# Mutating a Nanobody Against a Brachyspira STAS Domain-Containing Protein

The target is a STAS domain-containing protein from Brachyspira, possibly shown here as a single domain. The binder is a nanobody.

Target sequence: MIDCSFEINYLIKEDSVMVLYLKKNICLESLPKIKDIMFEYLSKGINNIILNLSECSFIERDIWNYFIDFKKELNNDCYGDIVLSNMNGIVQMDYDLMELSNSIESFESLNDALYNFGIFNHTKSA

Starting binder sequence: QVQLQESGGGLVQPGGSLRLSCAASGDISSIRVQGWYRQAPGHQRELVAVKISDDLIFYTESVKGRFTISRDNARKMVYLQMNSLKPEDTAVYYCNAVRMPSRWLGSRNPQYWGQGTQVTVSS

A model of the two together, with the target as the first chain:
């Protein structure tokens, strides 16, 4: 894993959820840009994040650990969460081998992850 | 609701210090995120610092090591200590606060803004 080659894009769904697209190789050099985006939108009230991994080739272990720790802080302090969607290839294998399902939930599709945050739910809350 | 009032801005020489204060009034019980933004003439408003908890604080790269965000819950105050000020820090500074009342509501979390306070670092 020699060169860090990454691309970060995002979009905001219904002013409530950020879909953060992690593309290519995600490494420690990627982290400043990821943090800038996450904290900017958290300061605007976006406390739920979907990490879309459909174009992600690799994630360093330290980056996995960062997201797991950040998820814990969101749960504890902001009623927020981080989940994953659309894992493939090596990323899926690493997730399984590291037993990350105990730490961060994954969905097969973006729509399933959005449903987890109530985006397609038109039923009134209690 | 929540009202925010900034103070502490002013004119300062390069290398100097200022402490901005943000007083909050009203129902602050579900305010979970508090921060500072700034806007220089001709530029977009940018995040400077945000505090979620004692363990989760963020600073934009250009201010790291020079600025410190802190909170005094008893006085309902948020502060931005600005040290080693540079002309590039000249801007109107706004405090903001975000209400996060519960999980899974599917609605936008309300934001509250102060009126802004001018910081001018003389060249």
């Amino acid at each position: 894993m020699i060169d860090c080659s990454f691309e970060i894009n995002y979009l905001i769904k219904e002013d409530s959820v950020m879909v953060l697209y992690l593309k290519k190789n995600i490494c420690l050099e990627s982290l400043p840009k990821i943090k800038d985006i996450m904290f900017e939108y958290l300061s605007k009230g976006i406390n739920n994040i979907i990490l879309n991994l459909s174009e992600c080739s690799f994630i360093e272990r330290d980056i996995w650990n960062y997201f797991i720790d950040f998820k814990k802080e969101l749960n504890n302090d902001c009623y927020g969460d981080i989940v994953l969607s659309n894992m493939n290839g090596i990323v899926q294998m690493d997730y399984d081998l590291m037993e990350l399902s105990n730490s961060i939930e994954s969905f097969e599709s973006l729509n399933d992850a959005l449903y987890n945050f109530g985006i397609f739910n038109h039923t009134k809350s209690a | 609701q929540v009202q925010l009032q900034e103070s502490g801005g002013g004119l300062v020489q390069p290398g100097g210090s200022l402490r901005l204060s943000c007083a909050a009034s009203g129902d602050i019980s579900s305010i979970r995120v508090q921060g500072w933004y700034r806007q220089a003439p001709g530029h977009q408003r940018e995040l400077v610092a945000v505090k979620i908890s004692d363990d989760l604080i963020f600073y934009t790269e250009s201010v790291k090591g020079r600025f410190t965000i802190s909170r005094d819950n008893a006085r309902k105050m948020v502060y931005l200590q600005m040290n080693s000020l540079k002309p590039e820090d000249t801007a109107v500074y706004y405090c903001n606060a975000v209400r996060m009342p519960s999980r899974w509501l599917g609605s936008r979390n309300p934001q509250y803004w102060g009126q802004g306070t001018q910081v001018t670092v003389s060249s």

Residues are numbered sequentially along each chain, not by an antibody scheme. The structures and the effects of mutations described here are all computed predictions, judged at the binding interface; none has been measured.

## The site

The nanobody sits on a helical face of the target, with nearby loops at its edge. Target residues F39, L42 and F70 offer greasy surface, while D36, E40, D69, E73 and D77 make much of the rest acidic. Around them lie K35, S43, K44, G45, N47, C78 and Y79, with D15 on a separate loop. In the starting design, CDR2 lies over F39, F70 and E73, CDR1 reaches L42 and Y79, and CDR3 runs along S43, G45 and N47. Framework residues Y37 and L47 add contacts at S43. Each mutant below is built on the best design so far.

## R32->I/V33->I/M100->R

In the starting binder, R32 hydrogen-bonds to target Y79 and packs against it. V33 rests on L42, and M100 covers G45, N47 and C78. The mutations make position 32 greasy, enlarge position 33 slightly and put a positive charge at position 100.

Honestly, the R32->I/V33->I/M100->R mutant looks like a wash in the predictions, and the starting binder remains the best design so far. I32 packs on C78 and Y79, I33 on L42 and C78, and R100 on Y79 alone. New greasy contacts probably offset the lost hydrogen bond and the contacts M100 gave up.

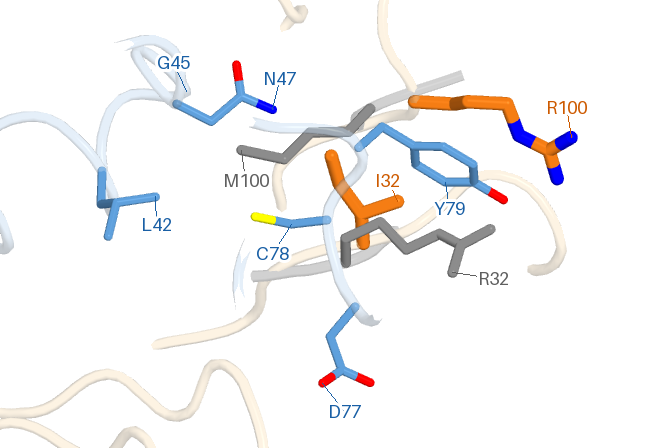
Close-up of R32->I and M100->R, with the old side chains gray, the new ones orange and target residues L42, G45, N47, D77, C78 and Y79 blue. Only one of the repeated predictions is pictured each time, with dashes for its possible hydrogen bonds; some don't hold up in repeat predictions, and the text doesn't count them.

## D54->G/D55->G

Both binder residues are in CDR2. D54 has no steady contact with the target, while D55 places its negative charge close to the target's E73. Glycine removes both side chains.

Against the running best, D54->G/D55->G is predicted to leave the binder a better binder, and it becomes the best design so far. G54 now comes near E73 and D77, although binder S53 loses its hydrogen bond to D77. Relief of repulsion between like charges is the likely reason, but the two glycines were not tested apart.

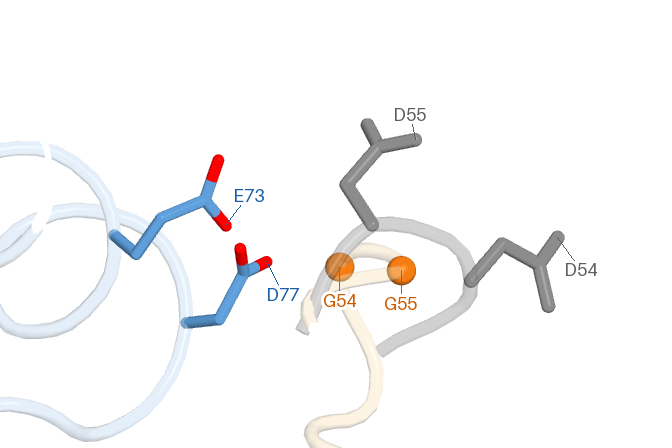
Close-up of D54->G and D55->G beside target residues E73 and D77.

## L56->M/F58->N/M100->F

L56 packs on target F39, F70 and E73. F58 lies against K35, D36 and F39, and M100 touches N47 and C78. One mutation swaps a greasy side chain for a longer, flexible one, another replaces an aromatic ring with a polar amide, and the third introduces a ring.

For L56->M/F58->N/M100->F, predicted binding to the target is higher, and this mutant is the new best design so far. M56 adds Y66 and D69 to its contacts, N58 gains a hydrogen bond to D36 while staying on K35 and F39, and F100 adds L42. R32 loses its contacts with Y79. Broader greasy packing and a polar partner for D36 probably both help, though the credit cannot be divided.

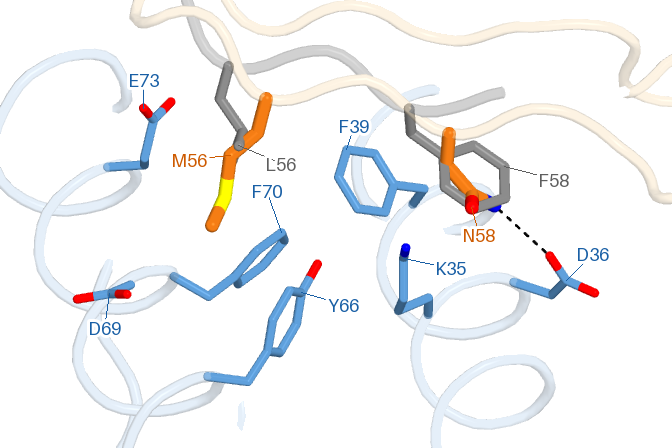
Close-up of L56->M and F58->N with target residues K35, D36, F39, Y66, D69, F70 and E73.

## M56->H/N96->S

M56 now spans F39, Y66, D69, F70 and E73 on the target. In CDR3, the side chain of N96 hydrogen-bonds to the backbone of S43. Histidine is more polar than methionine, and serine is shorter than asparagine.

What the M56->H/N96->S variant does to binding, relative to the running best, is reduce it severely, by prediction. The best design so far stands. The model no longer settles on a placement for this binder, so there are no new contacts to read. Losing methionine's greasy reach may contribute.

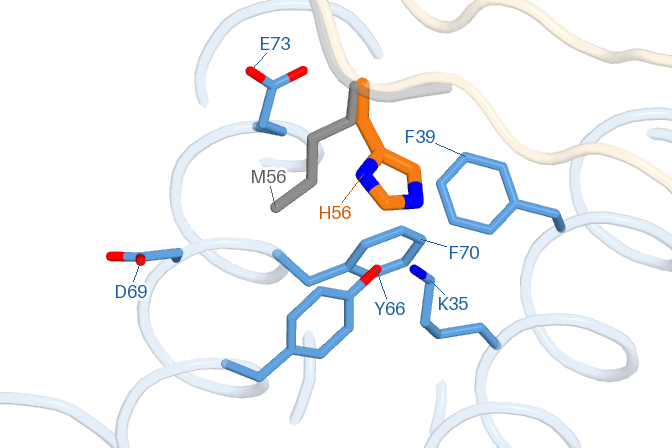
Close-up of M56->H, the variant laid onto the earlier design's pose, with target residues K35, F39, Y66, D69, F70 and E73.

## R32->N/G106->S

R32 now packs on target D77, and G106 in CDR3 only brushes E14 and S16. The mutations trade a charged side chain for a short polar one and add a small hydroxyl.

R32->N/G106->S on the target: a probable wash, as predicted, so the best design so far is unchanged. N32 stays on D77 and its side chain hydrogen-bonds to that residue's backbone, while S106 merely grazes K124. Elsewhere, N96 loses its bond to S43 and R108 loses contacts with D15 and I46. These losses probably cancel the gain at position 32.

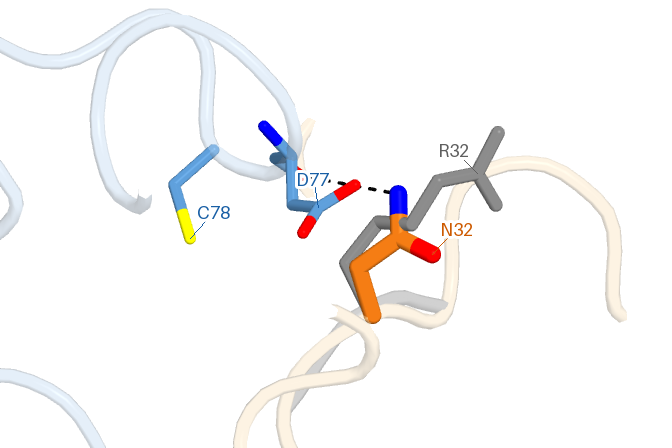
Close-up of R32->N with target residues D77 and C78.

## R32->D/G54->L/M56->V

The same R32 sits against D77, the backbone of G54 hydrogen-bonds to D77, and M56 covers its broad patch from F39 to E73. The mutant puts an acid at 32, a bulky side chain at 54 and a shorter one at 56.

Predicted affinity after R32->D/G54->L/M56->V stands far below that of the running best, which is kept. No dependable arrangement at the interface is predicted. An acid facing D77 would be expected to repel it, but the other two mutations could be as damaging.

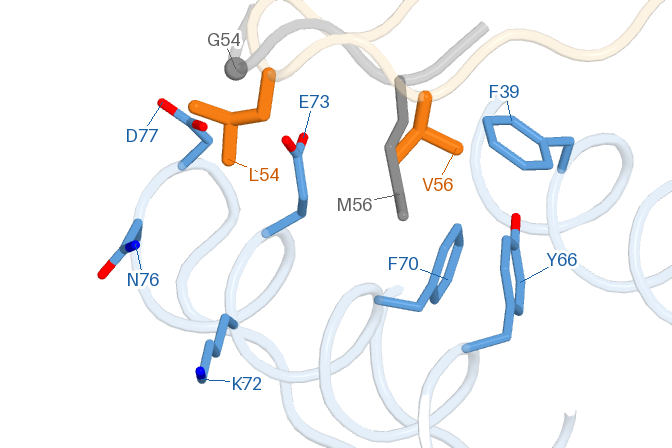
Close-up of G54->L and M56->V, the variant laid onto the earlier design's pose, with target residues F39, Y66, F70, K72, E73, N76 and D77.

## V50->I/N96->D

V50 packs on target F39 and S43, and N96 hydrogen-bonds to the backbone of S43. Isoleucine adds a little bulk; aspartate is close to asparagine in size but negatively charged.

Honestly, the V50->I/N96->D mutant looks like a step backward in the predictions, and the best design so far holds its place. I50 keeps both contacts, whereas D96 makes only a marginal approach to S43. The lost hydrogen bond is the likelier cause, although the pair was not separated.

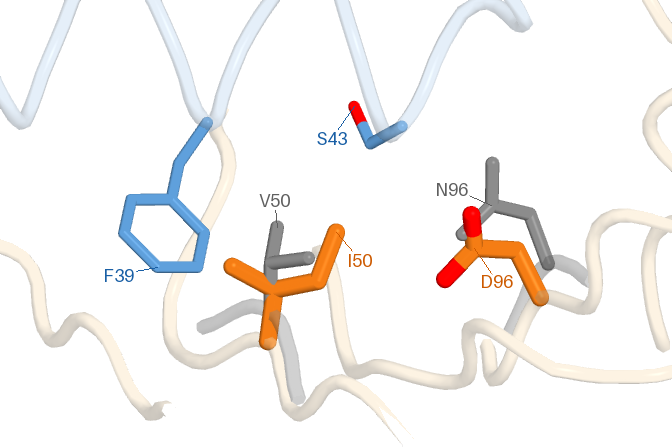
Close-up of V50->I and N96->D with target residues F39 and S43.

## V33->W/I52->Y

V33 packs on L42, and its neighbor I52 fills the space among F39, L42 and F70. Both mutations replace a compact greasy side chain with a large aromatic one.

Against the running best, V33->W/I52->Y is predicted to leave the binder a far poorer binder, so it is set aside. No reliable pose emerges. The added bulk probably does not fit here, but which ring matters more is unknown.

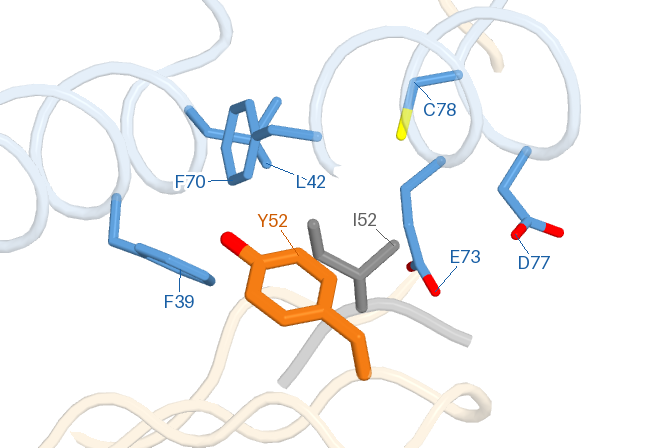
Close-up of I52->Y, the variant laid onto the earlier design's pose, with target residues F39, L42, F70, E73, D77 and C78.

## G55->D/F100->W

G55 lies just within reach of target E73, while F100 packs on L42, N47 and C78. The mutant restores an acid in CDR2 and widens the ring in CDR3.

For G55->D/F100->W, predicted binding to the target is far lower, and the best design so far remains. W100 keeps N47 and C78 but loses L42, M56 lets go of D69, and D55 finds no steady contact. The poorer greasy packing may explain part of the drop.

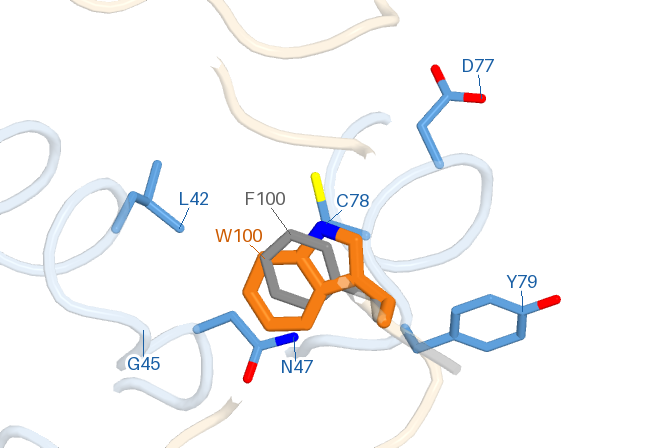
Close-up of F100->W with target residues L42, G45, N47, D77, C78 and Y79.

## M56->I/R108->G

M56 holds its wide patch, and R108 in CDR3 forms a salt bridge with target D15 and a hydrogen bond to the backbone of K44. Isoleucine is stiffer and shorter than methionine; glycine has no side chain at all.

What the M56->I/R108->G variant does to predicted binding, relative to the running best, is reduce it greatly. The earlier design is retained. I56 keeps F39, F70 and E73 but loses Y66 and D69, while G108 hardly meets D15. Lost reach and a lost charge pair are both plausible reasons.

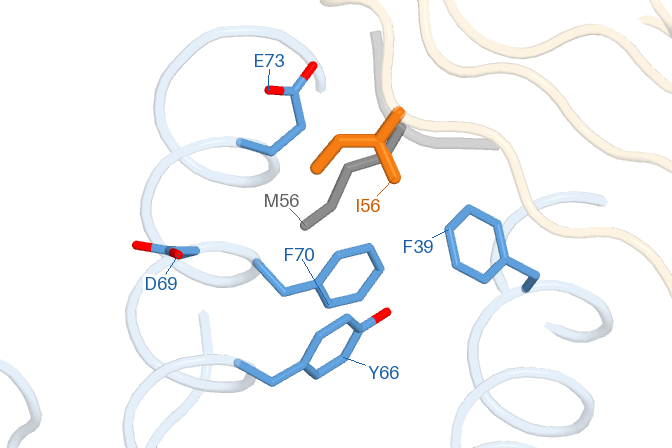
Close-up of M56->I with target residues F39, Y66, D69, F70 and E73.

## N58->H/F100->M/R108->G

N58 hydrogen-bonds to D36 and packs on K35 and F39. F100 covers L42, N47 and C78, and R108 pairs with D15. The mutant brings in a histidine, returns methionine to position 100 and again strips the side chain from 108.

N58->H/F100->M/R108->G on the target: probable impairment, by prediction, with the best design so far unchanged. H58 keeps the bond to D36, and M100 keeps all three contacts. G108 retains only a backbone hydrogen bond with D15, so the missing salt bridge is a reasonable suspect.

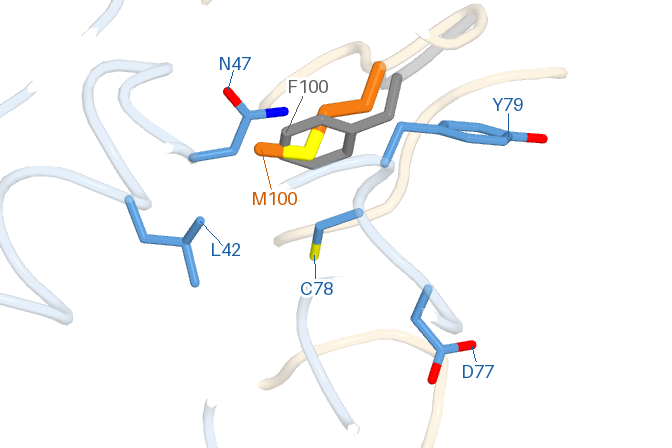
Close-up of F100->M with target residues L42, N47, D77, C78 and Y79.

## M56->Y/S102->L/N109->D

M56 still spans F39 to E73, S102 comes only marginally near Y79, and N109 hydrogen-bonds to N47 and to the backbone of G45. The mutations bring a ring, a larger greasy side chain and a negative charge.

Predicted affinity after M56->Y/S102->L/N109->D stands far below that of the running best, which carries on. The binder has no trustworthy predicted placement. Changing N109's amide to an acid may cost its polar contacts, but no single mutation can be blamed.

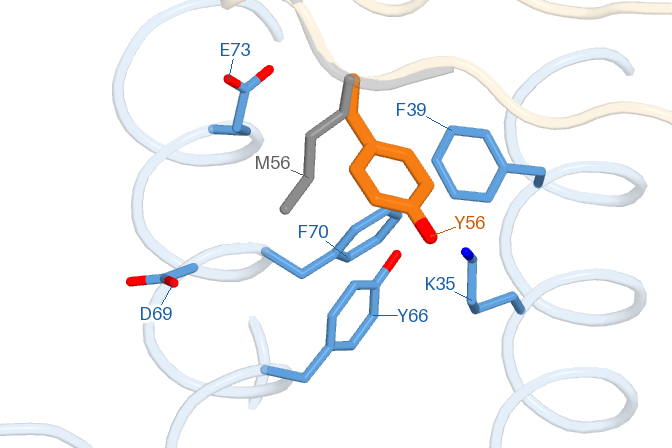
Close-up of M56->Y, the variant laid onto the earlier design's pose, with target residues K35, F39, Y66, D69, F70 and E73.

## S30->G/R32->N/S102->P

S30 has no steady target contact, R32 packs on D77, and S102 is only loosely near Y79. The mutant removes a small side chain, repeats asparagine at 32 and puts a rigid, less polar residue at 102.

Honestly, the S30->G/R32->N/S102->P mutant looks like an improvement in the predictions, and it becomes the best design so far. N32 packs on D77 and its side chain hydrogen-bonds to the D77 backbone, P102 packs on Y79, and G30 still touches nothing steadily. The firmer contact with Y79 may help, but the three mutations arrived together.

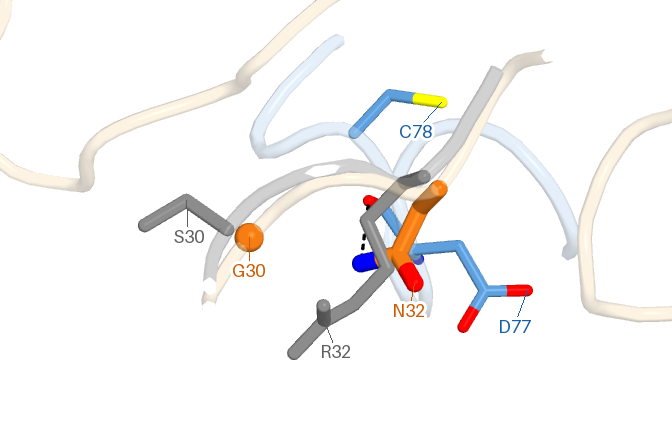
Close-up of S30->G and R32->N with target residues D77 and C78.

## N32->S/I52->L/R108->L

N32 holds D77, I52 packs on F39, L42, F70 and E73, and R108 forms its salt bridge with D15. Serine is shorter, leucine branches differently from isoleucine, and leucine at 108 carries no charge.

Against the running best, N32->S/I52->L/R108->L is predicted to leave the binder a poorer binder, so the previous design is kept. S32 preserves both contacts with D77, but L52 loses F70 and L108 hardly touches D15. The lost charge pair is a likely contributor.

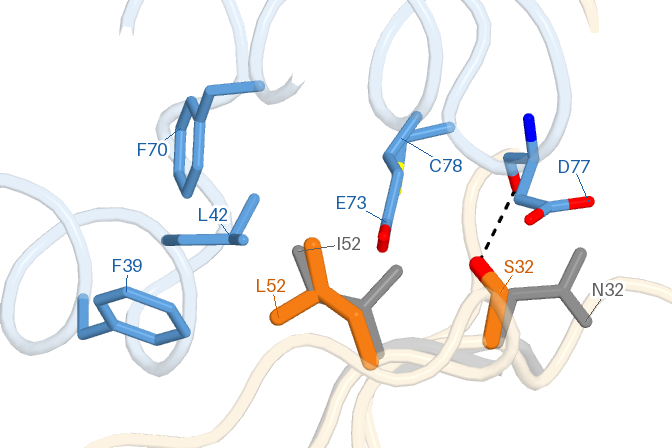
Close-up of N32->S and I52->L with target residues F39, L42, F70, E73, D77 and C78.

## V33->L/P102->I

V33 packs on L42 and P102 on Y79. Both replacements stay greasy, with leucine longer than valine and isoleucine more flexible than proline.

For V33->L/P102->I, predicted binding to the target is far lower, and the best design so far stands. Yet L33 touches L42 and S43, and I102 still packs on Y79. I52 does lose F70 and E73, but these contacts do not fully explain so large a drop.

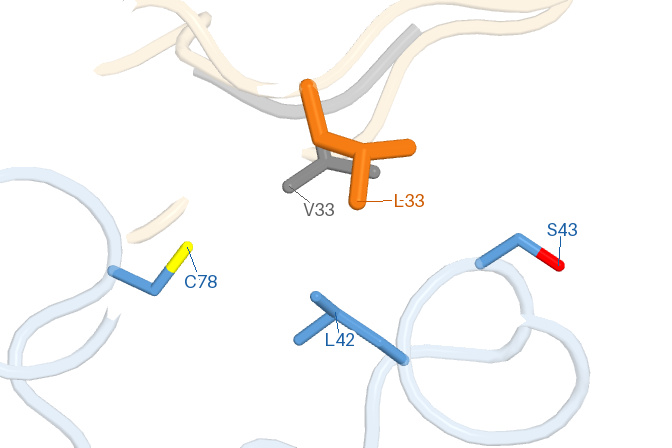
Close-up of V33->L with target residues L42, S43 and C78.

## V50->P/G55->M/N109->G

V50 packs on F39, G55 only skims E73, and N109 bonds to N47 and the G45 backbone. The mutations add a rigid proline, a long side chain at 55 and a bare glycine at 109.

What the V50->P/G55->M/N109->G variant does to predicted binding, relative to the running best, is reduce it drastically. It is not carried forward. No convincing pose is predicted. Glycine cannot supply the side-chain hydrogen bonds of N109, which may be one cause among three.

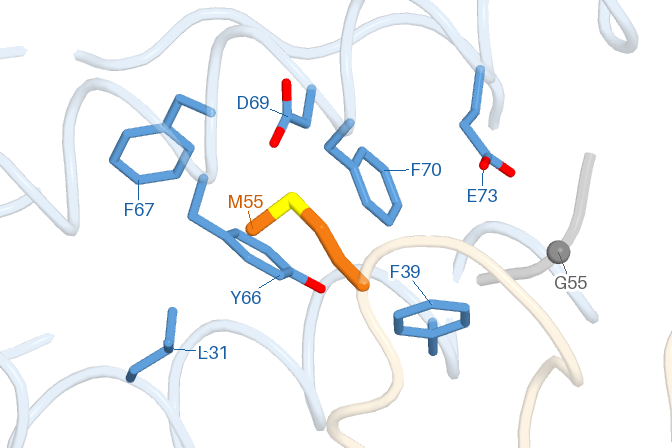
Close-up of G55->M, the variant laid onto the earlier design's pose, with target residues L31, F39, Y66, F67, D69, F70 and E73.

## The final design

The overall best is the S30->G/R32->N/S102->P mutant, which also carries D54->G/D55->G and L56->M/F58->N/M100->F. Its predicted binding is far better than that of the starting binder.

Final binder sequence: QVQLQESGGGLVQPGGSLRLSCAASGDISGINVQGWYRQAPGHQRELVAVKISGGMINYTESVKGRFTISRDNARKMVYLQMNSLKPEDTAVYYCNAVRFPPRWLGSRNPQYWGQGTQVTVSS

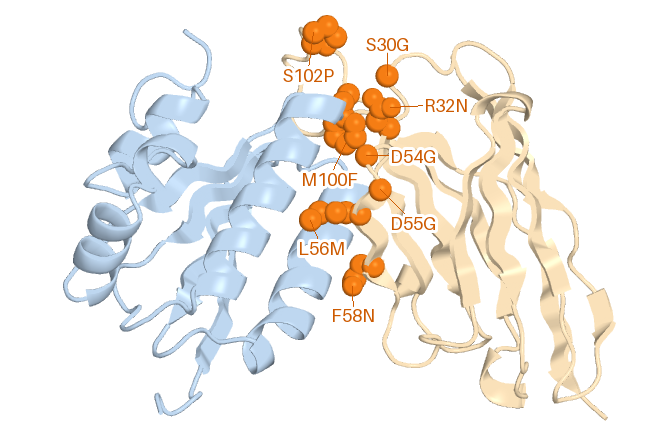
The whole final complex, target pale blue and binder pale orange, with the side chains that differ from the start shown as orange spheres.

## What this target wants from a binder

The predictions favor a greasy center in the binder, ringed by polar contacts. Position 56 wants a long, flexible, greasy side chain: M56 reaches Y66, D69, F70 and E73, and every mutant replacing it with H, V, I or Y fares far worse, though always with other changes. Positions 33, 50 and 52 favor compact, branched residues over L42, F39 and F70. Isoleucine at 33 appears in a neutral mutant, but W and L there appear in much weaker ones. At position 100, F belongs to the best design; W accompanies a large loss.

Around that center, N58 suits D36, N109 suits G45 and N47, and N96 can serve S43, although the final design does without that last bond. R108 suits acidic D15, and all three mutants that remove its charge are predicted to bind less well. At position 32, a small polar residue can hold D77; asparagine is in the best design, and serine keeps the same contacts within a weaker mutant.

The main things to avoid are acids facing E73 and D77, and bulk at positions 54 and 55, where glycine is favored. Proline at 102 sits well against Y79, while mutants with L or I there do poorly. Because most mutations were tested in groups, these are leanings to test one at a time, not settled rules.